Substitutions in a minibinder against a Sutterellaceae flavodoxin-like protein

The target was a flavodoxin-like fold domain-containing protein from Sutterellaceae, possibly a single domain of it.

Target sequence: MYFNMGSRNILLQVFHPHWFESRANKRLAAAARRVTSLSFQQMETQYGDYLERVDVERERVRIQNADILVMQFPIWSMTFPATVKTYLDTVWFSDFGAPKKVLPGKRLMLAVTTELGDADYSASGRIGHTLEELLLPLTLSARLAGVEVLGIDAFYGAMRMSQTELERASDNYVRKLDELSRLPKK

Starting binder: MKTITLAQLKRDPDLGQFYDKMREHKAAGDTAENRAAIAKLANRIRNVAASLGYTVDMDELLR

The two are predicted to dock like this:
Amino acid sequence: MYFNMGSRNILLQVFHPHWFESRANKRLAAAARRVTSLSFQQMETQYGDYLERVDVERERVRIQNADILVMQFPIWSMTFPATVKTYLDTVWFSDFGAPKKVLPGKRLMLAVTTELGDADYSASGRIGHTLEELLLPLTLSARLAGVEVLGIDAFYGAMRMSQTELERASDNYVRKLDELSRLPKK
Amino acid sequence: MKTITLAQLKRDPDLGQFYDKMREHKAAGDTAENRAAIAKLANRIRNVAASLGYTVDMDELLR
Repeated sequence: MYFNMGSRNILLQVFHPHWFESRANKRLAAAARRVTSLSFQQMETQYGDYLERVDVERERVRIQNADILVMQFPIWSMTFPATVKTYLDTVWFSDFGAPKKVLPGKRLMLAVTTELGDADYSASGRIGHTLEELLLPLTLSARLAGVEVLGIDAFYGAMRMSQTELERASDNYVRKLDELSRLPKK
Repeated sequence: MKTITLAQLKRDPDLGQFYDKMREHKAAGDTAENRAAIAKLANRIRNVAASLGYTVDMDELLR
């Protein structure tokens, strides 16, 4: 008999090199925190600017207790911030790159902000590549760990959004997270 | 295994945020939606605390 406890547990982890100066990522995270089933972390505030104080075993307990992982970050130097890579290498993977057993069966969504617009992230745009292409090292790492990649929720041009636009983006983000919380158990 | 105190629970970065959400729902009114959210958050507190090696006094938590 299939039983759904009402909603999936979401772990939202925000990675940002300059968190305290962030407008868009702070606003999106503040909105997301109102989702009942969502647990929030700002990684650099919790563990230092380089995650140098990361508590690996505590993080693995957090992952164990989550159904859906959301990593939120700005595109930084054409990819995810360095702290995302540090988190993968220290928490998700062992010394020899083997994924930890807490990961198979989890689902991952990426929530990504950019300075440039959506047309710029295309084969014919200024960047010449999509966000999906730029983030392949992360999504391929997730798949190798047995994590289902749900996709990218992209917030293009987020630094230039008006207050009204950012409010609308935040509402859309909450609706998306709420949808994720209703996904059936894997 | 020890019972987590309410003070410890409130200081924990995960348990504390679930506790705060639970209290917000309690303050928002006695509706079916708020009661369901409170129950869900309380169960999540119990489960996360158990993962950390603690039991939870659920009567104290829900008071």

All structures and outcomes here were computed rather than measured, with each substitution judged by its effect on a predicted interface.

1. Arg44→Gly with Leu52→His ranked far lower than the starting binder, the first reference (the best design so far). In that reference, Arg44 lay against target Asn9 and hydrogen-bonded to the backbone of target Ser37, while Leu52 rested on target Arg58. The mutant could not be placed reliably. Glycine removes the side chain and tends to destabilize helices, and histidine is more polar than leucine, so either could have been responsible.

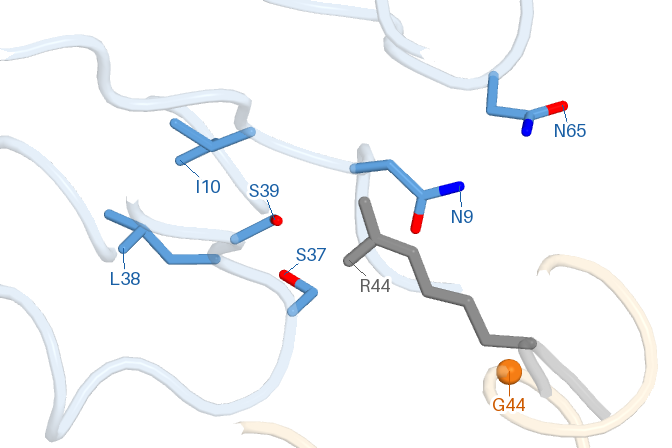
Arg44→Gly near target Asn9 and Ser37, with the old side chain in gray, the new one in orange and target residues in blue. Here and below, any dashes link polar atoms that lie close in one sampled model; some don't hold up in repeat predictions, and the text doesn't count them.

2. Glu24→Asp with Ser51→Tyr had a positive predicted effect and became the reference. Neither residue at position 24 touched the target consistently. Position 51 traded a hydrogen bond to target Asn65 for ring contact with target Val61, and binder Val48 lost contact with that same asparagine. Covering the nonpolar valine may have helped, but neither substitution was tested alone.

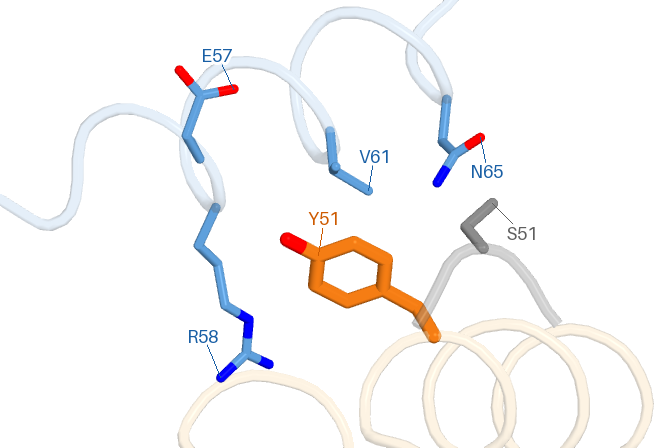
Ser51→Tyr near target Val61 and Asn65.

3. With Lys21→Arg and Glu33→Asp, predicted binding was much weaker. Arginine kept the lysine's hydrogen bonds to the backbone of target Arg33, Val35, Thr36 and Leu38, and also leaned on Thr36. Binder position 33 had no lasting contact before or after. The contacts did not explain the drop.

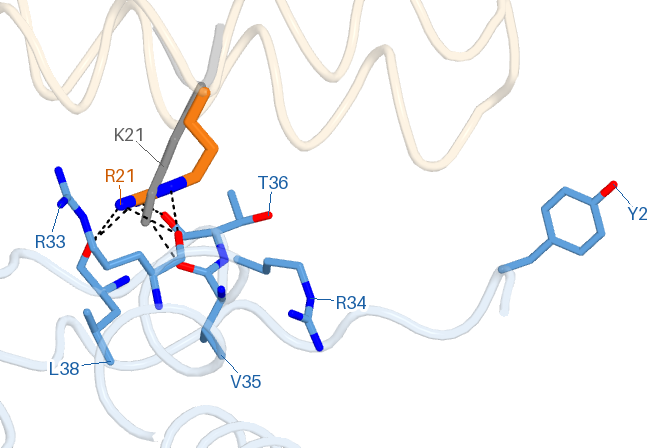
Lys21→Arg beside target Arg33, Val35, Thr36 and Leu38.

4. Phe18→Met made the binder far less likely to bind, by the model. The phenylalanine in the second helix had lain against Ser39 on a target strand, and the mutant's position was uncertain. Both side chains are hydrophobic, so the ring's shape and rigidity probably mattered, perhaps also for the binder's own fold.

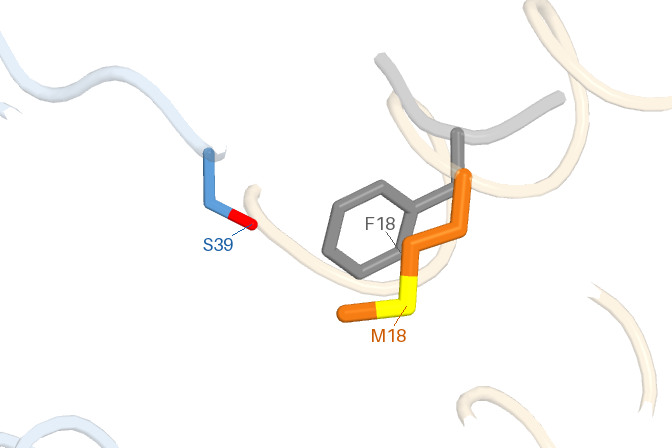
Phe18→Met beside target Ser39.

5. Lys40→Tyr raised predicted affinity and was carried forward. The lysine in the third helix had only grazed target Gly6 and Ser7. Tyrosine lay against target Phe3, Thr36 and Ser37 and hydrogen-bonded to target Asn9, while binder Ala37 also gained contact with Phe3. A broad ring with a polar tip seemed well suited to these loops, which mix nonpolar and polar surface.

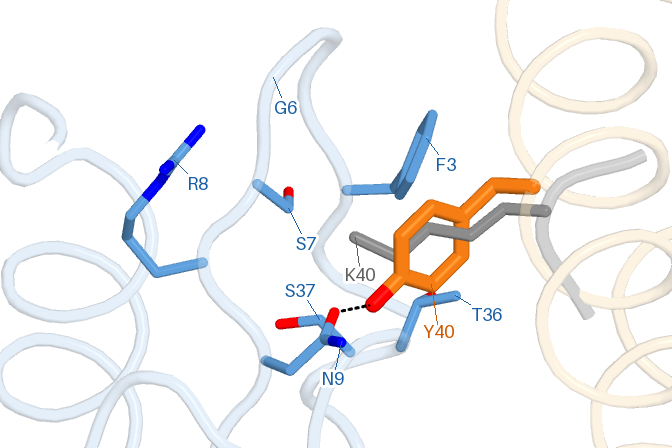
Lys40→Tyr among target Phe3, Ser7, Asn9, Thr36 and Ser37.

6. The predicted effect of Leu52→Asn was negative. Leucine's contact with target Arg58 disappeared and asparagine found no regular partner, although binder Ala36 gained contact with target Met5. An arginine has a nonpolar stem, which leucine probably covered better than a shorter, polar side chain could.

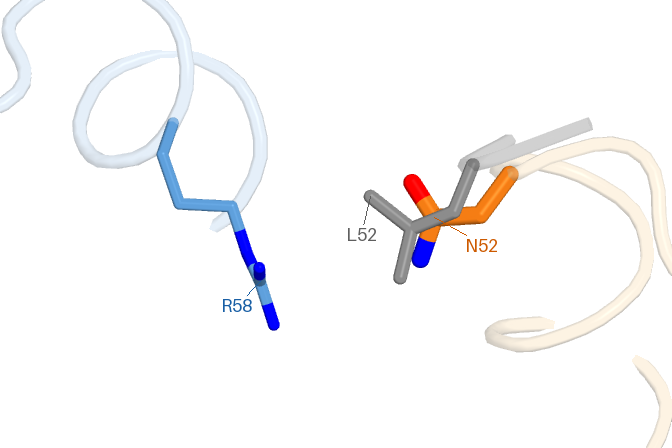
Leu52→Asn beside target Arg58.

7. Leu41→His ranked much lower. Like leucine, histidine sat against target Thr36, and it added a hydrogen bond to that residue's backbone. However, binder His25 lost its hydrogen bond to Thr36 and binder Tyr40 lost contact with it. New contacts from binder Ala36 and Tyr40 to target Phe3 and Met5, respectively, did not compensate. The polar ring may have disturbed the fit of its neighbors around the threonine.

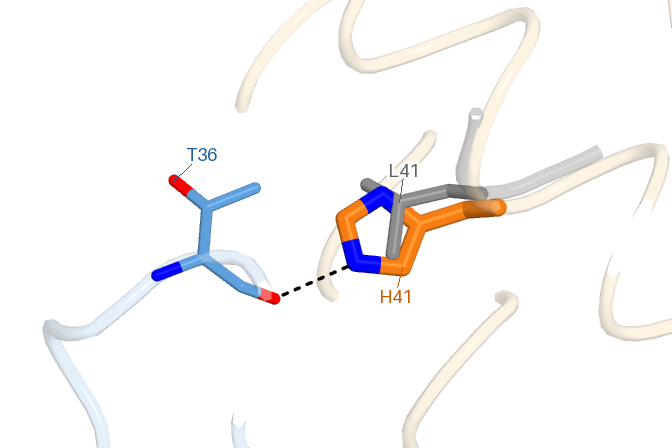
Leu41→His beside target Thr36.

8. Asp12→Tyr sharply lowered predicted affinity. The aspartate, in a binder loop, had formed a salt bridge with target Arg58, whereas tyrosine made no persistent contact. Binder Tyr51 also replaced Leu52 against that arginine. Losing the negative charge was the likeliest cause.

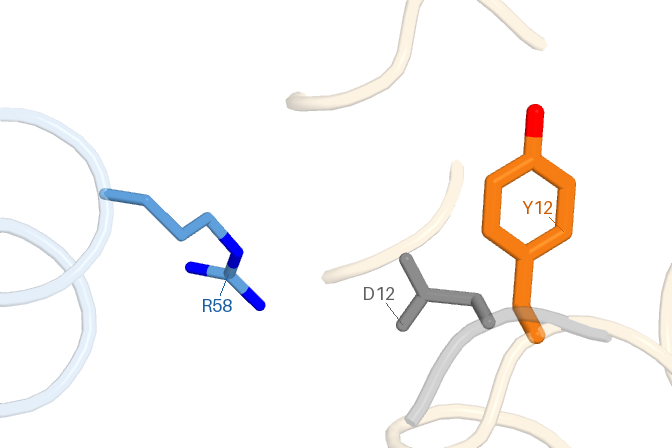
Asp12→Tyr near target Arg58.

9. Ala37→Glu with Leu52→Lys was far less likely to bind, by the model, and no dependable arrangement of the complex emerged. Ala37 had touched target Phe3, and Leu52 target Arg58. Glutamate would bring a charge next to a nonpolar ring, and lysine would put like charges together, but the two effects could not be separated.

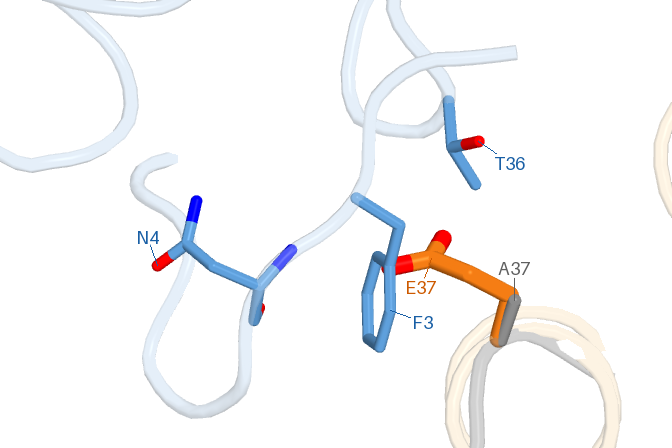
Ala37→Glu near target Phe3 and Thr36, with the mutant laid onto the reference pose.

10. For Asp14→Ser, predicted binding was much weaker. The aspartate in the second helix had formed salt bridges with target Arg58 and Arg62 and also lay against the latter. The mutant could not be positioned with confidence. Serine is small and neutral, so the result suggested that these arginines need an acidic partner here.

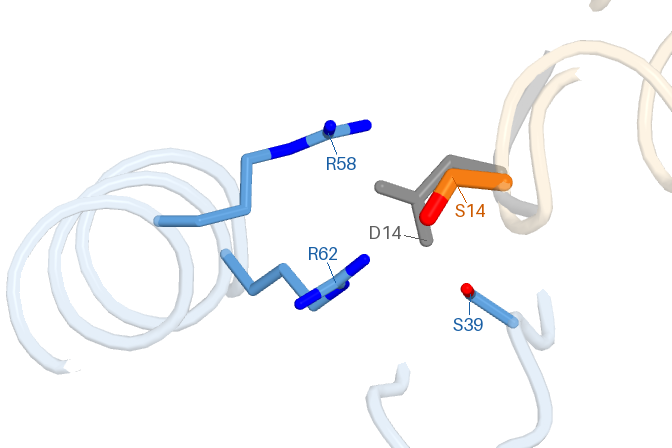
Asp14→Ser near target Arg58 and Arg62, with the mutant laid onto the reference pose.

11. Ala37→Met with Tyr51→Arg had a large negative predicted effect. Methionine kept the contact with target Phe3 and reached target Thr36. Arginine gave up tyrosine's contact with target Val61, instead lying against target Gln64 and hydrogen-bonding to it and to Asn65. Crowding at position 37 or added positive charge near an arginine-rich target helix might have outweighed these gains; neither was isolated.

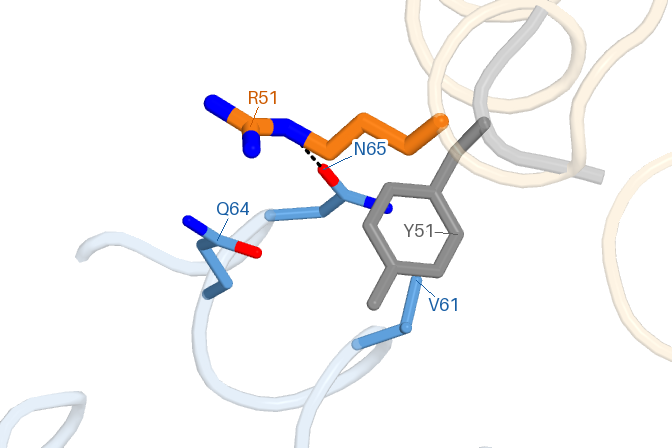
Tyr51→Arg near target Val61, Gln64 and Asn65.

12. Val48→Met ranked higher and became the reference. Valine had only brushed target Arg58, while methionine reached Val61, Arg62 and Asn65 along the target helix. Binder Ala36, Tyr40 and Tyr51 also gained contacts with target Met5, Ser7 and Gln64, respectively. The longer hydrophobic side chain probably filled space that valine had left open.

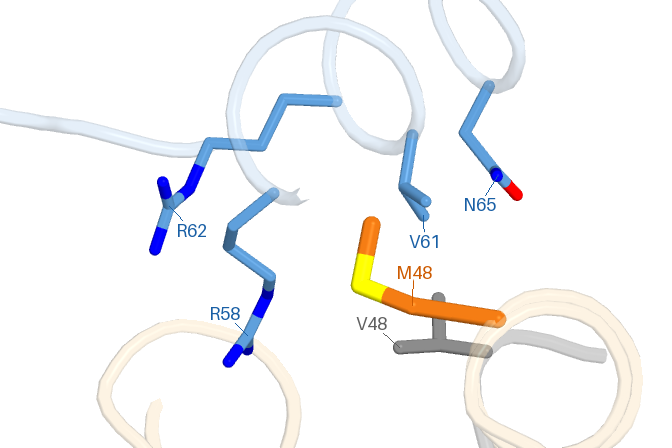
Val48→Met facing target Arg58, Val61, Arg62 and Asn65.

13. With Asp12→Trp and Lys21→Arg, predicted affinity was far lower, and the binder's placement was unresolved. Asp12 had paired with target Arg58. Lys21 had touched target Met1 and Thr36 and hydrogen-bonded to the backbone around Thr36. An aromatic residue at position 12 had already been costly alone in mutant 8, so the arginine's share was unknown.

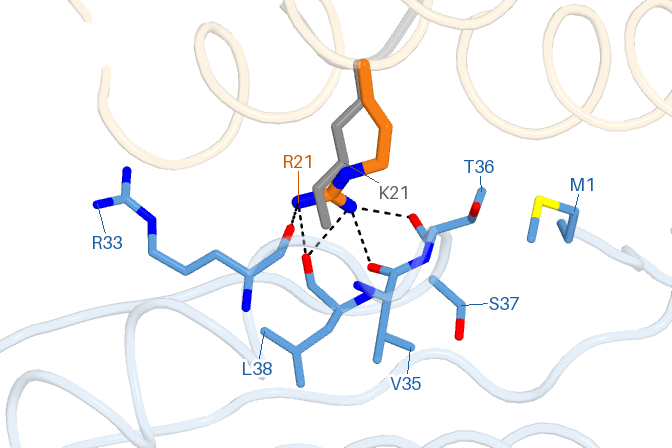
Lys21→Arg near target Met1, Arg33, Val35, Thr36 and Leu38.

14. Ala36→Arg with Tyr40→Leu weakened predicted binding. Arginine replaced alanine's contact with target Met5 by a hydrogen bond to its backbone. Leucine merely grazed target Ser7, giving up tyrosine's broad contacts and its bond to target Asn9. Binder Arg44 gained hydrogen bonds to target Asn65 and the Ile10 backbone, but contacts with target Met1 and Phe3 were lost. Given mutant 5, removing tyrosine was the more plausible cause.

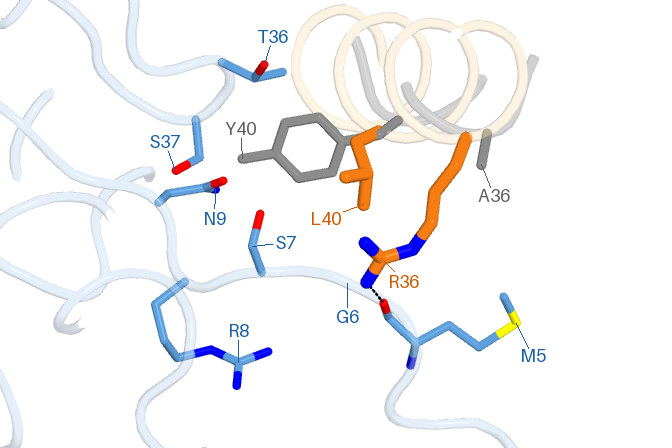
Tyr40→Leu and Ala36→Arg near target Met5, Ser7, Asn9 and Thr36.

15. Lys21→His with Ala37→Ile ranked far lower. Of lysine's backbone hydrogen bonds, histidine kept only the one to target Arg33. Isoleucine lost alanine's contact with target Phe3 and scarcely reached target Thr36. Binder His25 also parted from target Met1 and Thr36, and binder Tyr51 from target Asn65. Histidine probably could not mimic lysine's long reach and charged tip, though the branched isoleucine may have contributed.

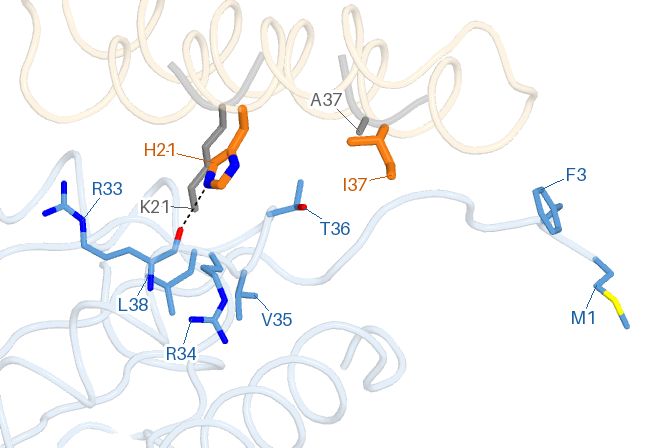
Lys21→His and Ala37→Ile near target Phe3, Arg33, Val35, Thr36 and Leu38.

16. Pro13→Glu left predicted affinity about the same, and the reference was kept. The loop proline had made only glancing contact with target Arg58 and Arg62. Glutamate lay against target Gln46 rather than pairing with either arginine, which may be why the extra acid brought no gain.

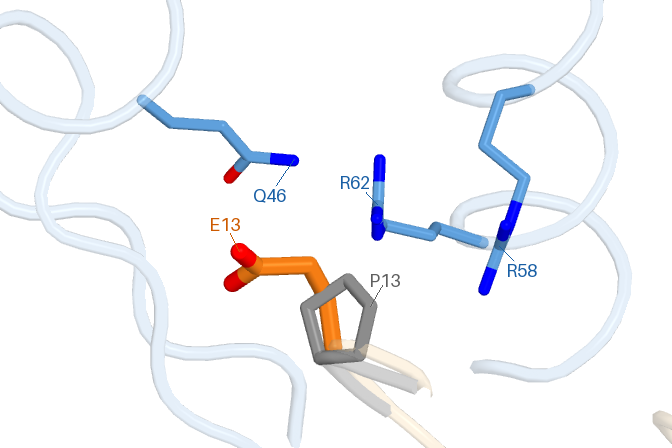
Pro13→Glu near target Gln46, Arg58 and Arg62.

17. The predicted effect of Leu52→Ala was strongly negative. Leucine had by then covered both Arg58 and Val61 of the target, and alanine held neither. More distant contacts with target Met1 and Met5 also vanished. Together with mutant 6, this suggested that the position needed hydrophobic bulk.

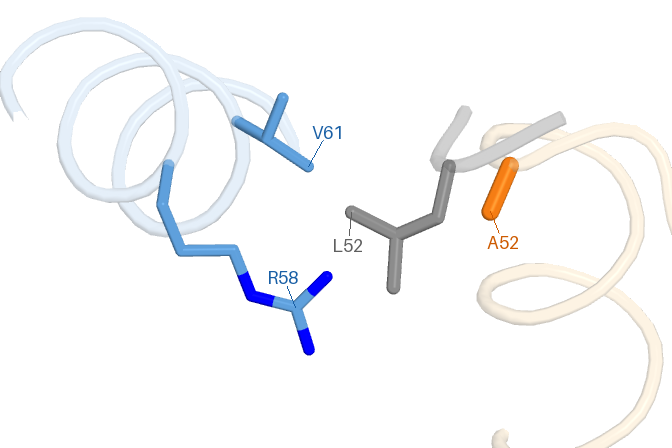
Leu52→Ala beside target Arg58 and Val61.

18. Met48→Phe with Tyr51→Ser was more likely to bind, by the model, and was kept. Phenylalanine met the same target residues as methionine: Val61, Arg62 and Asn65. Serine gave up tyrosine's contacts along that helix but restored the original hydrogen bond to Asn65. Binder Tyr40 gained contact with target Met5, while binder Lys21 and His25 left target Met1, and Lys21 lost its bond to the Thr36 backbone. A rigid ring at 48 may have covered Val61 well enough to make tyrosine at 51 unnecessary, but only the pair was tested.

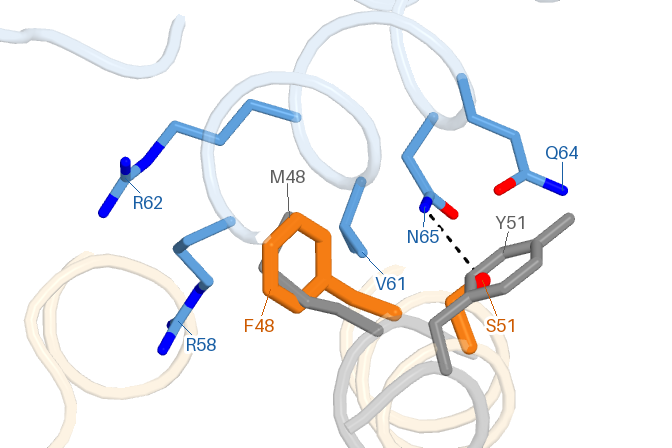
Met48→Phe and Tyr51→Ser facing target Val61, Arg62, Gln64 and Asn65.

Mutant 18 was the best design overall. It ranked far higher than the starting binder and had a confidently predicted interface. Its net substitutions were Glu24→Asp, Lys40→Tyr and Val48→Phe.

Final binder: MKTITLAQLKRDPDLGQFYDKMRDHKAAGDTAENRAAIAYLANRIRNFAASLGYTVDMDELLR

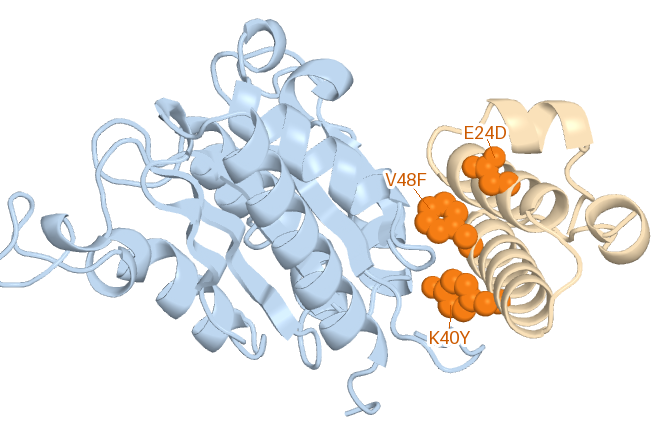
The final complex, with the target in pale blue, the binder in pale orange and side chains that differ from the start as orange spheres.

Along the target helix, the predictions favored acidic binder residues at 12 and 14 for target Arg58 and Arg62, a large hydrophobic residue at 48 over target Val61, and leucine at 52. With Phe48, a serine at 51 bonding to target Asn65 fitted well. At the target's loops and adjoining strand, they favored Tyr40, whose ring and hydroxyl could serve both kinds of surface, along with Leu41 against target Thr36 and Phe18 against target Ser39.

The predictions also supported keeping binder Lys21 and Arg44 for their hydrogen bonds to the target backbone, and a small Ala37 by target Phe3, although these were only changed alongside other positions. They disfavored removing either acid, replacing the ring at 18 with methionine, shrinking Leu52, or making positions 41 and 52 polar. New hydrogen bonds did not make up for the loss of a well-fitting side chain in the mutants that made that trade at 40 and 41, so the predictions favored filling lightly used positions while preserving the established contacts.